Reading a binder interface, one substitution at a time

Target, HTH marR-type domain-containing protein from unclassified Spirochaetota: MNTEDDKDETRLIAERLFEAFRAVGPFKRRPGLGHAARPGEFQLIHRLAHESPETGLRVGDLAAWLAVKPPTVSQFVDALESRGLVERFADPDDRRAIRVRLSKSGREIADSFHARAIEETEALVSHLGIADGEKLAELLTKAAEFLSAHHGDRCCGHPGDQPTEVCPHANLHNDNEGER
Starting binder, a minibinder of 66 residues: PPPRRRILKAILRLIFRFLFRSGLRALLEYLERKGISGEEAEEMIENFIEFWRHEYESMMAEVDAQ

Predicted starting complex, target first:
């Protein structure tokens, strides 16, 4: 394997590891939790950068995607607009609807955030080595799956966070159904 | 079991720190490249920090509540 192949492999692993960081961290999507959760500024900027960058997205579509009420999205858009990162404009097909798109500055920040994160993750993968970097990405992906299940559901009807204890036998004795 | 929750919170703190640092560096590089300084730069940095603090506290509270 030559130096160019090593760089490509490190980049691919870094992209996987970064996605795992995002899946575990604050950028998780949270459908159905609208009033209790606020969408991430980074995720909204990323969505606008990748989805219809020139035509933008309607406020209602952003609210549906983030699983929050439209006034909550409007407050978040207000904050981004005050910082010059997004702009509102009338929907050309429905003048009563408002669309939001990244400004030029917003697109530049979105690209810079992604590029910097990948660079730093590449440095981390180079430090750990390819095998350990890949293992870390795999383990964090599994952790993200656990966190998603834990936020809304209880294992076996058991409230709490006991990942290494036996499944709760006090609520439902698994000896008769799940025993092996 | 508090030890499992403690480990989860430690992992989340590490991830939040990594992402926050990366994002802040990107913001600072953007501000420098665009020549944005003074009150406007301070406001953008403060809003970035406040958002991440809010997200961090919300996630930690969620973990504490189950």
């Amino acid at each position: 394997m030559n130096t160019e192949d090593d760089k490509d492999e490190t980049r691919l692993i870094a992209e996987r590891l970064f996605e795992a960081f995002r899946a575990v961290g604050p950028f998780k999507r949270r459908p159905g939790l609208g009033h209790a959760a606020r969408p991430g500024e980074f995720q909204l900027i990323h969505r606008l950068a990748h989805e219809s960058p020139e035509t933008g997205l309607r406020v209602g579509d952003l609210a549906a995607w983030l699983a929050v009420k439209p006034p909550t999205v409007s407050q978040f858009v207000d904050a981004l607009e005050s910082r010059g990162l997004v702009e509102r404009f009338a929907d050309p097909d429905d003048r009563r609807a408002i669309r939001v798109r990244l400004s030029k500055s917003g697109r530049e920040i979105a690209d810079s955030f992604h590029a910097r994160a990948i660079e730093e993750t590449e440095a981390l993968v180079s430090h750990l080595g390819i095998a350990d970097g890949e293992k870390l990405a795999e383990l964090l992906t599994k952790a993200a799956e656990f966190l998603s299940a834990h936020h809304g559901d209880r294992c076996c009807g058991h409230p709490g966070d006991q990942p290494t204890e036996v499944c709760p036998h006090a609520n439902l004795h698994n000896d008769n159904e799940g025993e092996r | 079991p508090p030890p499992r929750r403690r480990i989860l919170k430690a992992i989340l703190r590490l991830i939040f720190r990594f992402l926050f640092r990366s994002g802040l560096r990107a913001l600072l590089e953007y501000l420098e490249r665009k020549g944005i300084s003074g009150e406007e730069a301070e406001e953008m940095i403060e809003n970035f920090i406040e958002f991440w603090r809010h997200e961090y506290e919300s996630m930690m509270a969620e973990v504490d509540a189950q």
The structures and the binding effects described here are all computed, the effects being judged from modelled complexes and the quality of their interfaces, and nothing was measured.

The starting binder is the first reference, and a mutant replaces it only if predicted to be better. What happens when aspartate takes the place of Leu27 in the binder's first helix, and lysine the place of Glu55 in its second? In the reference, Leu27 lies against the target's Phe113, and Glu55 against the target's Pro26.
Prediction: the double mutant is expected to be a weaker binder, so the reference stays. The model gives no trustworthy bound arrangement, and so no new contacts to read. A likely reason is that aspartate puts a charge where leucine met a greasy ring, though the pair was not separated.

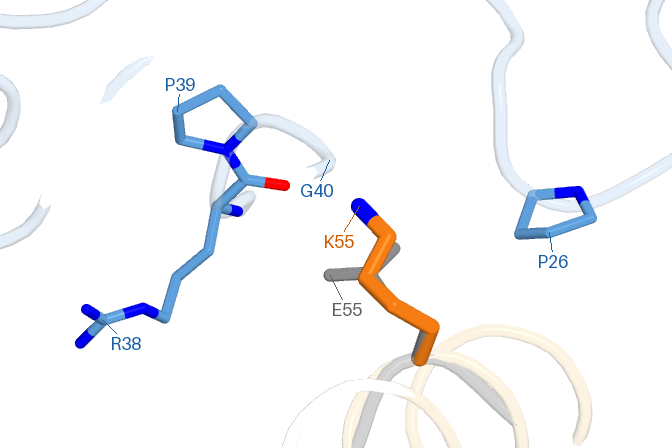
Lysine in place of the binder's Glu55, with the old side chain in gray, the new one in orange and the target's Pro26, Arg38, Pro39 and Gly40 in blue. Here and below, any dashes link polar atoms that lie close in one sampled model; the discussion ignores those that don't recur across predictions.

Next, can the first helix take leucine in place of Ala26 while the second takes lysine in place of Glu62? Ala26 is a small residue tucked against the target's Phe113 and Arg116. Glu62 pairs its negative charge with the target's Arg30.
Prediction: together these substitutions are computed to be unfavorable, and the reference is kept. Once more the modelled complex is too uncertain to show contacts. Lysine would set positive against positive at Arg30, which may contribute, but the bulkier leucine could matter as much.

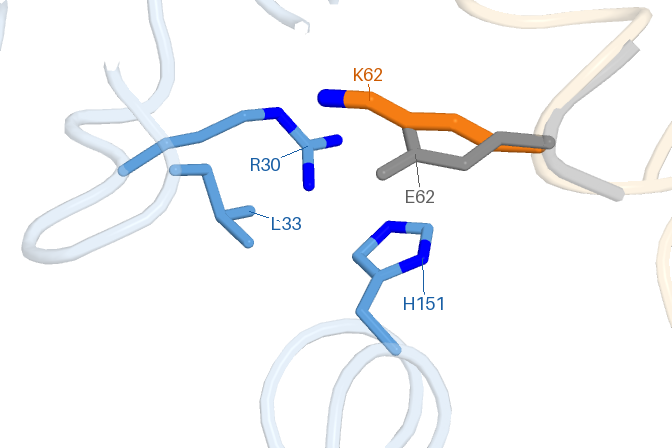
Lysine in place of the binder's Glu62, near the target's Arg30, Leu33 and His151.

How much do four scattered changes matter? This mutant has alanine in place of Gly23 in helix 1, methionine in place of Asn47 and glycine in place of Glu62 in helix 2, and glycine in place of Gln66 in the tail. Gly23 only grazes the target's Phe113, Asn47 has no lasting contact, Glu62 holds Arg30, and Gln66 brushes His150 and His151.
Prediction: the set is harmless, about level with the reference, which is not replaced. Met47 now rests on the target's Arg83, while Gly62 and Gly66 touch nothing steadily. Met44 and Phe51 also lose contacts, with Arg83 and Gly40. The new methionine contact may offset the lost salt bridge.

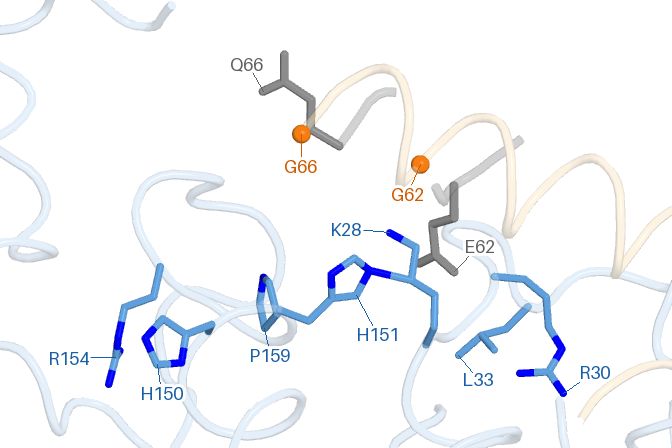
Glycine in place of the binder's Glu62 and Gln66, near the target's Lys28, Arg30, Leu33, His150 and His151.

What if helix 1 receives glycine in place of Ile15 and proline in place of Tyr30? Ile15 sits against the target's Phe21 and Val24, and Tyr30 against its Ile109.
Prediction: this mutant is less likely to bind, by the model, and the reference stands. No dependable pose emerges. Glycine strips away a hydrophobic side chain and proline tends to disrupt helices, so either could be responsible.

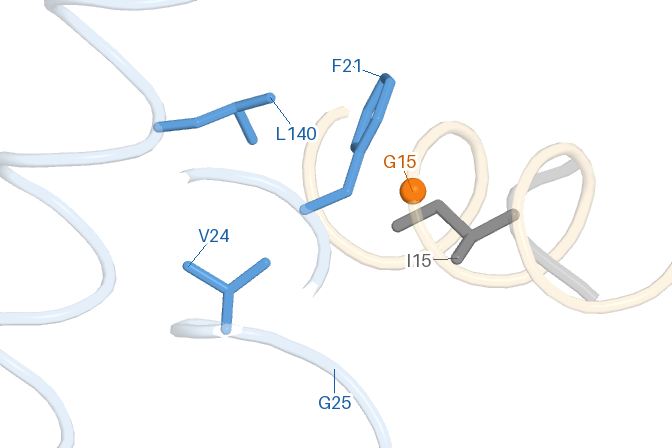
Glycine in place of the binder's Ile15, near the target's Phe21, Val24, Gly25 and Leu140.

Does helix 1 notice two gentle trims, valine in place of Leu8 and alanine in place of Ser22? Leu8 touches the target's Leu147, and Ser22 hydrogen-bonds to its Glu120.
Prediction: affinity is expected to stay about the same, and the reference does not change. Val8 loses its steady contact, while Ala22 nestles against the target's Phe113, Arg116 and Ala117. Nearby, the binder's Arg21 and Arg25 form salt bridges with Glu120 and Glu119, and Tyr30 reaches Leu85, though Phe18 lets go of Phe21. These gains and losses plausibly cancel.

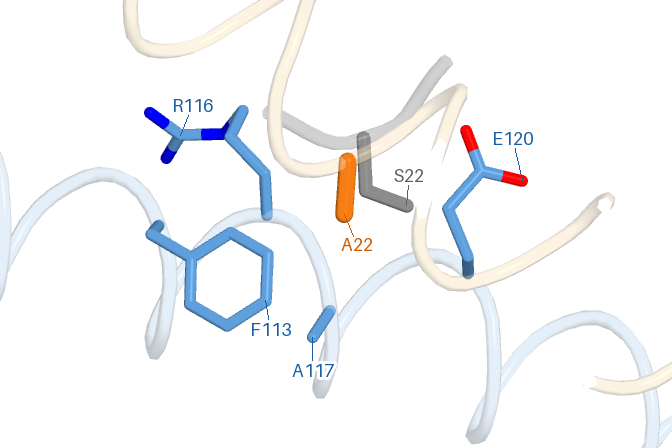
Alanine in place of the binder's Ser22, near the target's Phe113, Arg116, Ala117 and Glu120.

Now four larger changes: leucine in place of Gly23 and histidine in place of Tyr30 on helix 1, with asparagine in place of Phe51 and phenylalanine in place of Trp52 on helix 2. Gly23 grazes Phe113 and Tyr30 covers Ile109. Phe51 rests on the target's Pro39 and Gly40, and Trp52 on its Pro26 and Phe27. Is so much change tolerated?
Prediction: the combination is harmful, and the reference is retained. No reliable interface is left to inspect. Asparagine gives up the aromatic surface at 51, a plausible cost, but four changes at once hide the main cause.

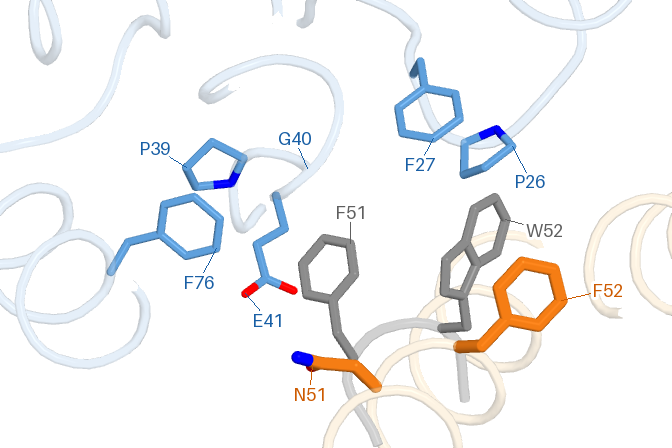
Asparagine in place of the binder's Phe51 and phenylalanine in place of Trp52, near the target's Pro26, Phe27, Pro39 and Gly40.

What does asparagine do in place of Ala26, when phenylalanine also stands in place of Met59? Ala26 packs on the target's Phe113 and Arg116, while Met59, in helix 2, lightly meets Gly25 and Lys28.
Prediction: the mutant is expected to have reduced affinity, so nothing is carried forward. Its bound pose cannot be trusted. Asparagine is larger and more polar than alanine, a poor match for Phe113, although the phenylalanine may share the blame.

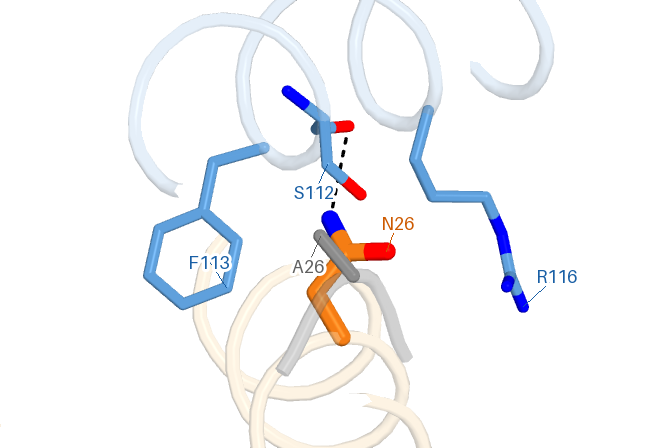
Asparagine in place of the binder's Ala26, near the target's Ser112, Phe113 and Arg116.

Can helix 1 gain a contact near its start? Tyrosine goes in place of Arg5, which has no steady partner, and glutamate in place of Arg33, which only skims the target's Ser112.
Prediction: the two substitutions are computed to be neutral, and the reference remains. Tyr5 does settle on the target's Phe146, ring to ring, but Glu33 touches nothing lasting and Ile15 loses Val24. One contact gained for one lost may explain the even result.

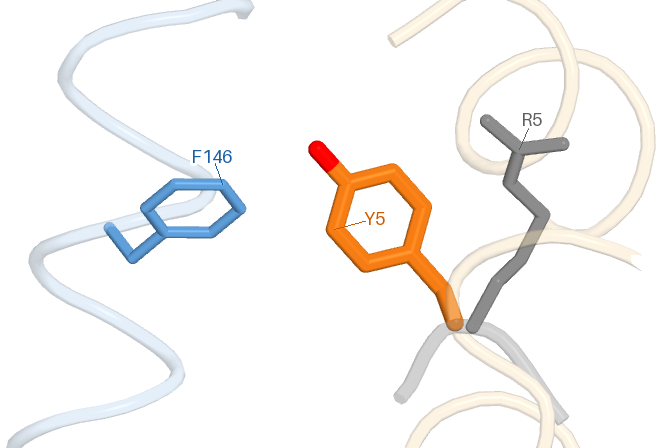
Tyrosine in place of the binder's Arg5, near the target's Phe146.

Suppose tryptophan goes in place of Leu27 and leucine in place of Tyr30, one helical turn apart. The old residues cover the target's Phe113 and Ile109. Is the larger ring better placed at 27?
Prediction: this mutant is expected to bind about as well as the reference, which is kept. The pose shifts: Trp27 meets the target's Phe42, Ile45 and Ile109, Leu30 covers Leu85 and Ile109, and Phe51 loses Pro39. Hydrophobic surface is rearranged rather than removed, which may be why little changes overall.

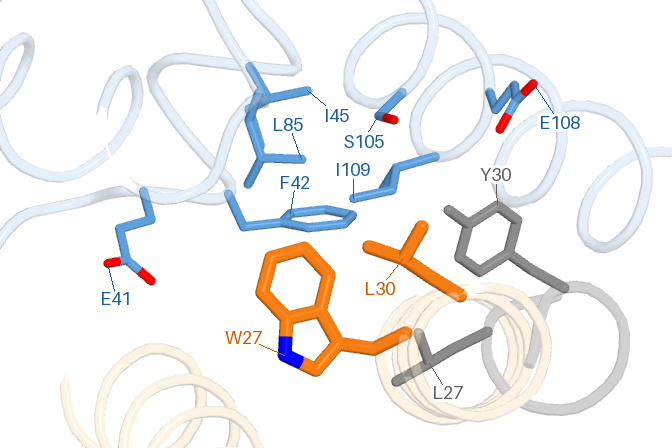
Tryptophan in place of the binder's Leu27 and leucine in place of Tyr30, near the target's Phe42, Ile45, Leu85 and Ile109.

And if tryptophan goes in place of Tyr30 instead, with tyrosine in place of Phe51? Tyr30 covers Ile109, and Phe51 lies on Pro39 and Gly40.
Prediction: the pair is favorable, and this mutant becomes the reference. Trp30 spans the target's Leu85 and Ile109, and Tyr51 moves to its Phe42 and Gln43 as the pose shifts. Elsewhere the binder's Glu43 pairs with the target's Arg83, Asn47 hydrogen-bonds to Glu41, and Glu55 to Gln43. A larger hydrophobic ring at 30 probably helps, but the two substitutions are not separated.

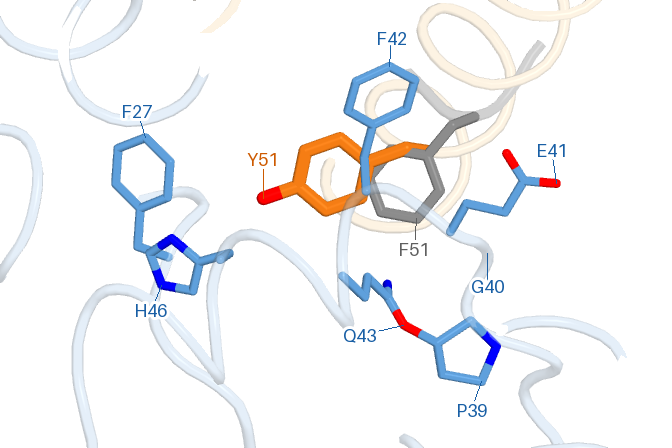
Tyrosine in place of the binder's Phe51, near the target's Pro39, Gly40, Phe42, Gln43 and His46.

From this new reference, what follows from arginine in place of Leu27, and aspartate in place of Glu40 near the start of helix 2? Leu27 now packs on the target's Phe42 and Phe113, and Glu40 barely meets Arg83.
Prediction: the mutant is expected to be a much weaker binder, and the reference holds. No believable pose is found. Placing arginine's charge between two phenylalanines is the likelier problem, since position 40 contributed little contact.

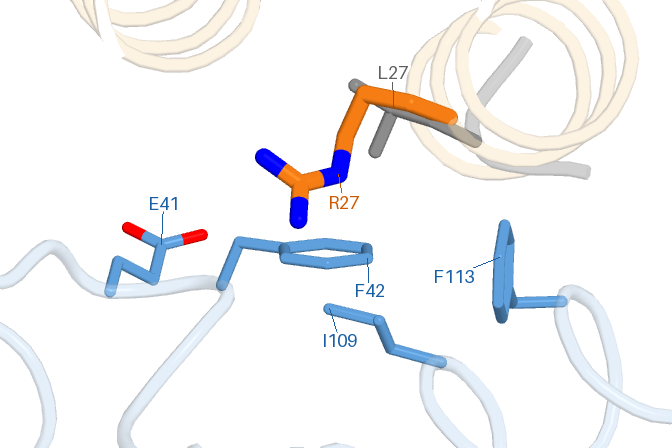
Arginine in place of the binder's Leu27, near the target's Glu41, Phe42, Ile109 and Phe113.

What of asparagine in place of Phe16, histidine in place of Arg25, asparagine in place of Ala26 and methionine in place of Tyr51? Phe16 lies on Pro26. Arg25 bridges to Glu120 while lying along Arg116. Ala26 packs on Ser112, Phe113 and Arg116, and Tyr51 on Phe42 and Gln43.
Prediction: this set is strongly harmful, and all four are dropped. The model cannot place the mutant with any certainty. Histidine would weaken the charge pairing with Glu120, one possible cause among several.

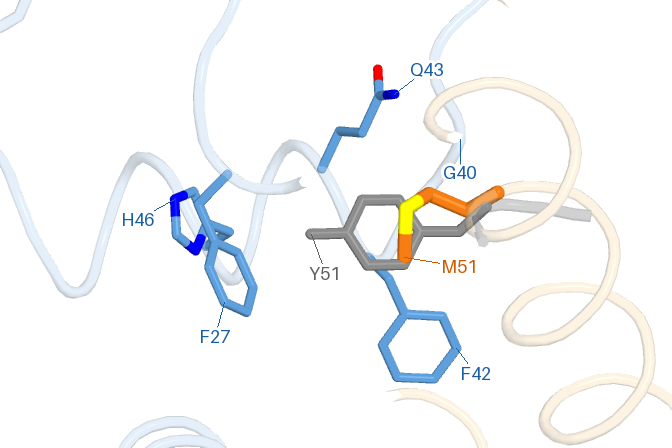
Methionine in place of the binder's Tyr51, near the target's Phe42, Gln43 and His46.

Is helix 2 better served by arginine in place of Glu55 and aspartate in place of Glu62? Glu55 packs on the target's Pro26 and hydrogen-bonds to Gln43. Glu62 pairs with Arg30 and also holds His151.
Prediction: the double mutant is more likely to bind, by the model, and becomes the reference. Arg55 still covers Pro26 and its side chain now hydrogen-bonds to that residue's backbone, whereas Asp62 only grazes Arg29 and His151. Arginine's long, polar side chain seems suited to the exposed backbone here.

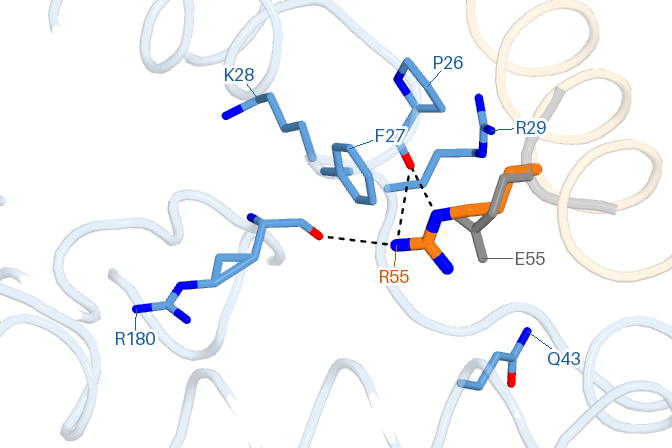
Arginine in place of the binder's Glu55, near the target's Pro26, Phe27, Lys28 and Gln43.

Which way do these four tip the balance: asparagine in place of Phe16, alanine in place of Ser22, glutamate in place of Gly23, and serine in place of His54? Phe16 barely reaches Pro26, Ser22 hydrogen-bonds to the backbone of Ala117, Gly23 brushes Phe113, and His54, in helix 2, lies on Pro39.
Prediction: the group is expected to enhance affinity, and all four are carried forward. Asn16 touches nothing steadily. Ala22 packs on Arg116, Ala117 and Glu120, Glu23 hydrogen-bonds to the target's His46 and packs on Phe113, and Ser54 only skims Ala37 and Arg38. The pose shifts, bringing Tyr51 onto His46 but costing Leu19 and Trp52 their contacts with Pro26, and Trp52 its contact with Phe27. The polar partner for His46 may help, though no single change can be credited.

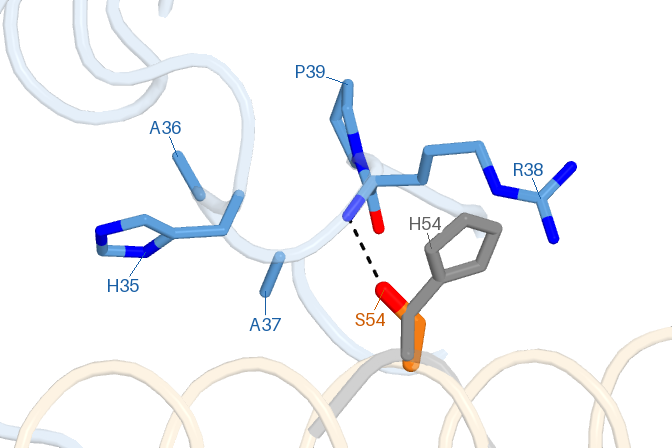
Serine in place of the binder's His54, near the target's Ala37, Arg38 and Pro39.

What if alanine stands in place of Asn47 and leucine in place of Gln66 at the tail? Asn47 packs on Phe42 and hydrogen-bonds to Glu41, while Gln66 barely meets Lys28.
Prediction: both together are helpful, and the mutant becomes the reference. Ala47 keeps Phe42 but gives up Glu41. Leu66 covers the target's Phe146, Leu147, His150 and His151. The binder's Glu50 and Ser58 also pack on Pro39 and Pro26, and the Arg55 side chain bonds to the backbone of Gly25. A nonpolar tail residue suits Phe146 and Leu147, a likely part of the gain.

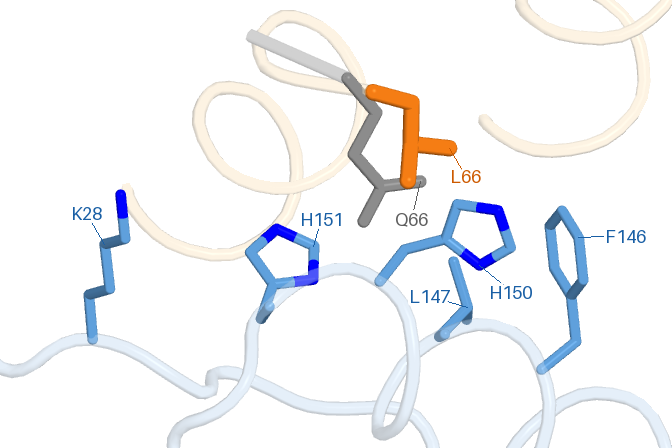
Leucine in place of the binder's Gln66, near the target's Phe146, Leu147, His150 and His151.

Would smaller side chains serve as well? Serine goes in place of Ala22, leucine in place of both Phe48 and Tyr51, and glutamate in place of Ala61. Ala22 packs on Arg116, Ala117 and Glu120. Phe48 lies on Phe42 and Phe113, Tyr51 covers Pro39, Phe42, Gln43 and His46, and Ala61 grazes Arg30.
Prediction: the mutant is computed to be highly unfavorable, and the reference is untouched. Ser22 bonds to the Ala117 backbone, Leu48 loses Phe113, Leu51 loses Pro39 and His46, and Glu61 only brushes Leu33 and His35. Ile15 gains Val24, but Phe18 loses Leu124 and Arg55 its bond to Gly25. Losing two aromatic rings is a probable cause.

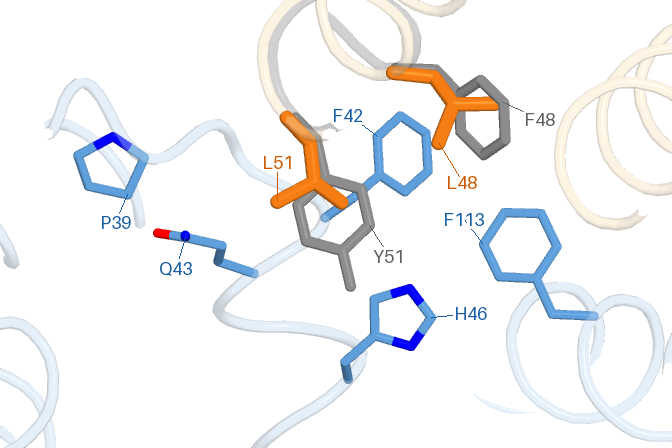
Leucine in place of the binder's Phe48 and Tyr51, near the target's Pro39, Phe42, Gln43, His46 and Phe113.

How do charges fare in place of two hydrophobic residues, with lysine for Ile15 and glutamate for Leu66? Ile15 packs on Phe21 and Leu140, and Leu66 on Phe146, Leu147, His150 and His151.
Prediction: affinity is expected to fall sharply, so the reference remains. Lys15 still touches Phe21 and bonds to the backbone of Phe21, Val24 and Gly25, while Glu66 bonds to His151. Ile11 and Leu14 pick up contacts, but Leu19, Glu50 and Arg55 lose theirs with Phe21, Pro39 and Gly25. The new polar bonds apparently do not repay the lost hydrophobic cover.

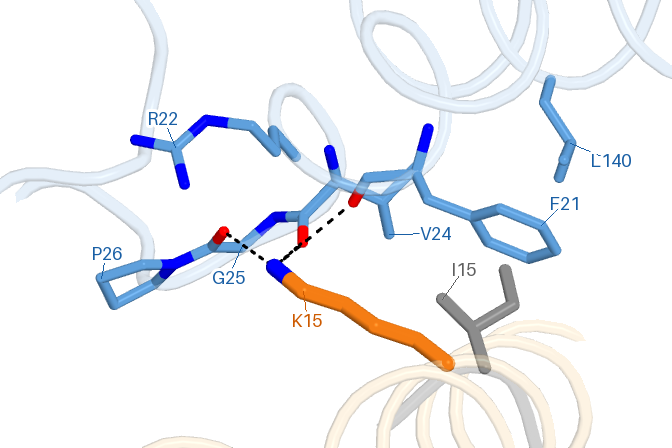
Lysine in place of the binder's Ile15, near the target's Phe21, Val24, Gly25 and Leu140.

Finally, is asparagine acceptable in place of Phe48, alongside serine in place of Ala65? Phe48 lies between the target's Phe42 and Phe113, and Ala65, near the end of helix 2, barely meets His151.
Prediction: the pair is expected to give a weaker binder, and the reference is kept. Asn48 holds on to Phe42 but loses Phe113. Ser65 gains a hydrogen bond to Lys28 and Ile15 gains Val24, yet these do not make up the difference. Asparagine's polarity suits this aromatic pocket poorly, the most likely reason.

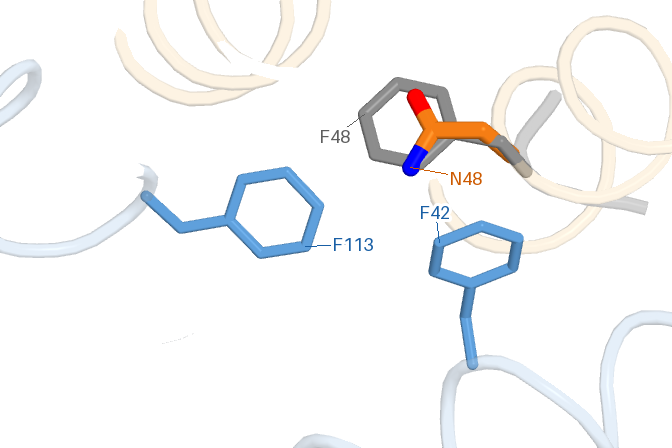
Asparagine in place of the binder's Phe48, near the target's Phe42 and Phe113.

The best design overall is therefore the mutant with alanine at 47 and leucine at 66, built on the earlier gains. It is predicted to be a far better binder than the starting design.
Final binder: PPPRRRILKAILRLINRFLFRAELRALLEWLERKGISGEEAEEMIEAFIEYWRSRYESMMADVDAL

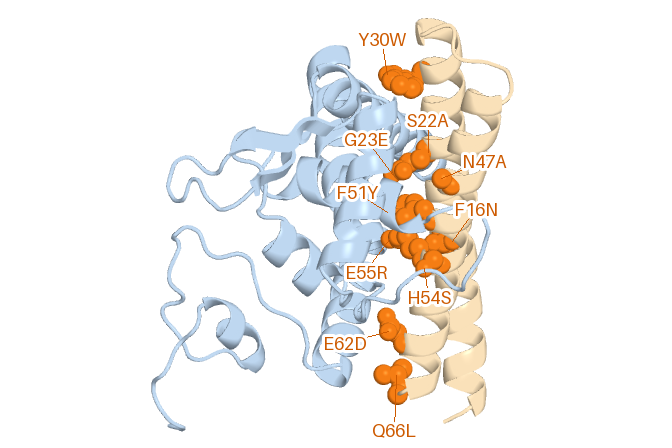
The whole final complex, with the target in pale blue, the binder in pale orange and the side chains that differ from the start as orange spheres.

What does this target want from a binder? The predictions favor hydrophobic residues along helix 1. Position 15 faces Phe21 and does best as isoleucine, since glycine and lysine both appear in failed pairs. Position 27 accepts leucine or tryptophan, but mutants with a charge there do poorly. Position 30 seems to want a broad hydrophobic side chain over Leu85 and Ile109, with tryptophan in the best design. Position 26 is best left as alanine, because every mutant with leucine or asparagine there is weaker.

On helix 2, aromatic residues at 48 and 51 are favored around Phe42, with Phe113 beside 48 and Pro39 and His46 beside 51. Leucine at both, or asparagine at either, appears only in weaker mutants. At the tail, leucine at 66 suits Phe146 and Leu147, while glutamate there comes with a large loss.

Charge helps at the rim. In the final model, Arg25, Glu29 and Lys34 pair with the target's Glu120, Arg116 and Glu108, and Asp62 pairs with Arg30. An acid at 62 looks sensible, though glycine was tolerated in one group. Arginine at 55 and glutamate at 23 arrived in helpful sets, so their own shares remain uncertain. Position 16 is a caution: asparagine there appears in both a failed set and a successful one, so a poor group result does not condemn each of its members. Above all, the predictions advise against placing charge in the hydrophobic core of this interface or trimming its aromatic residues.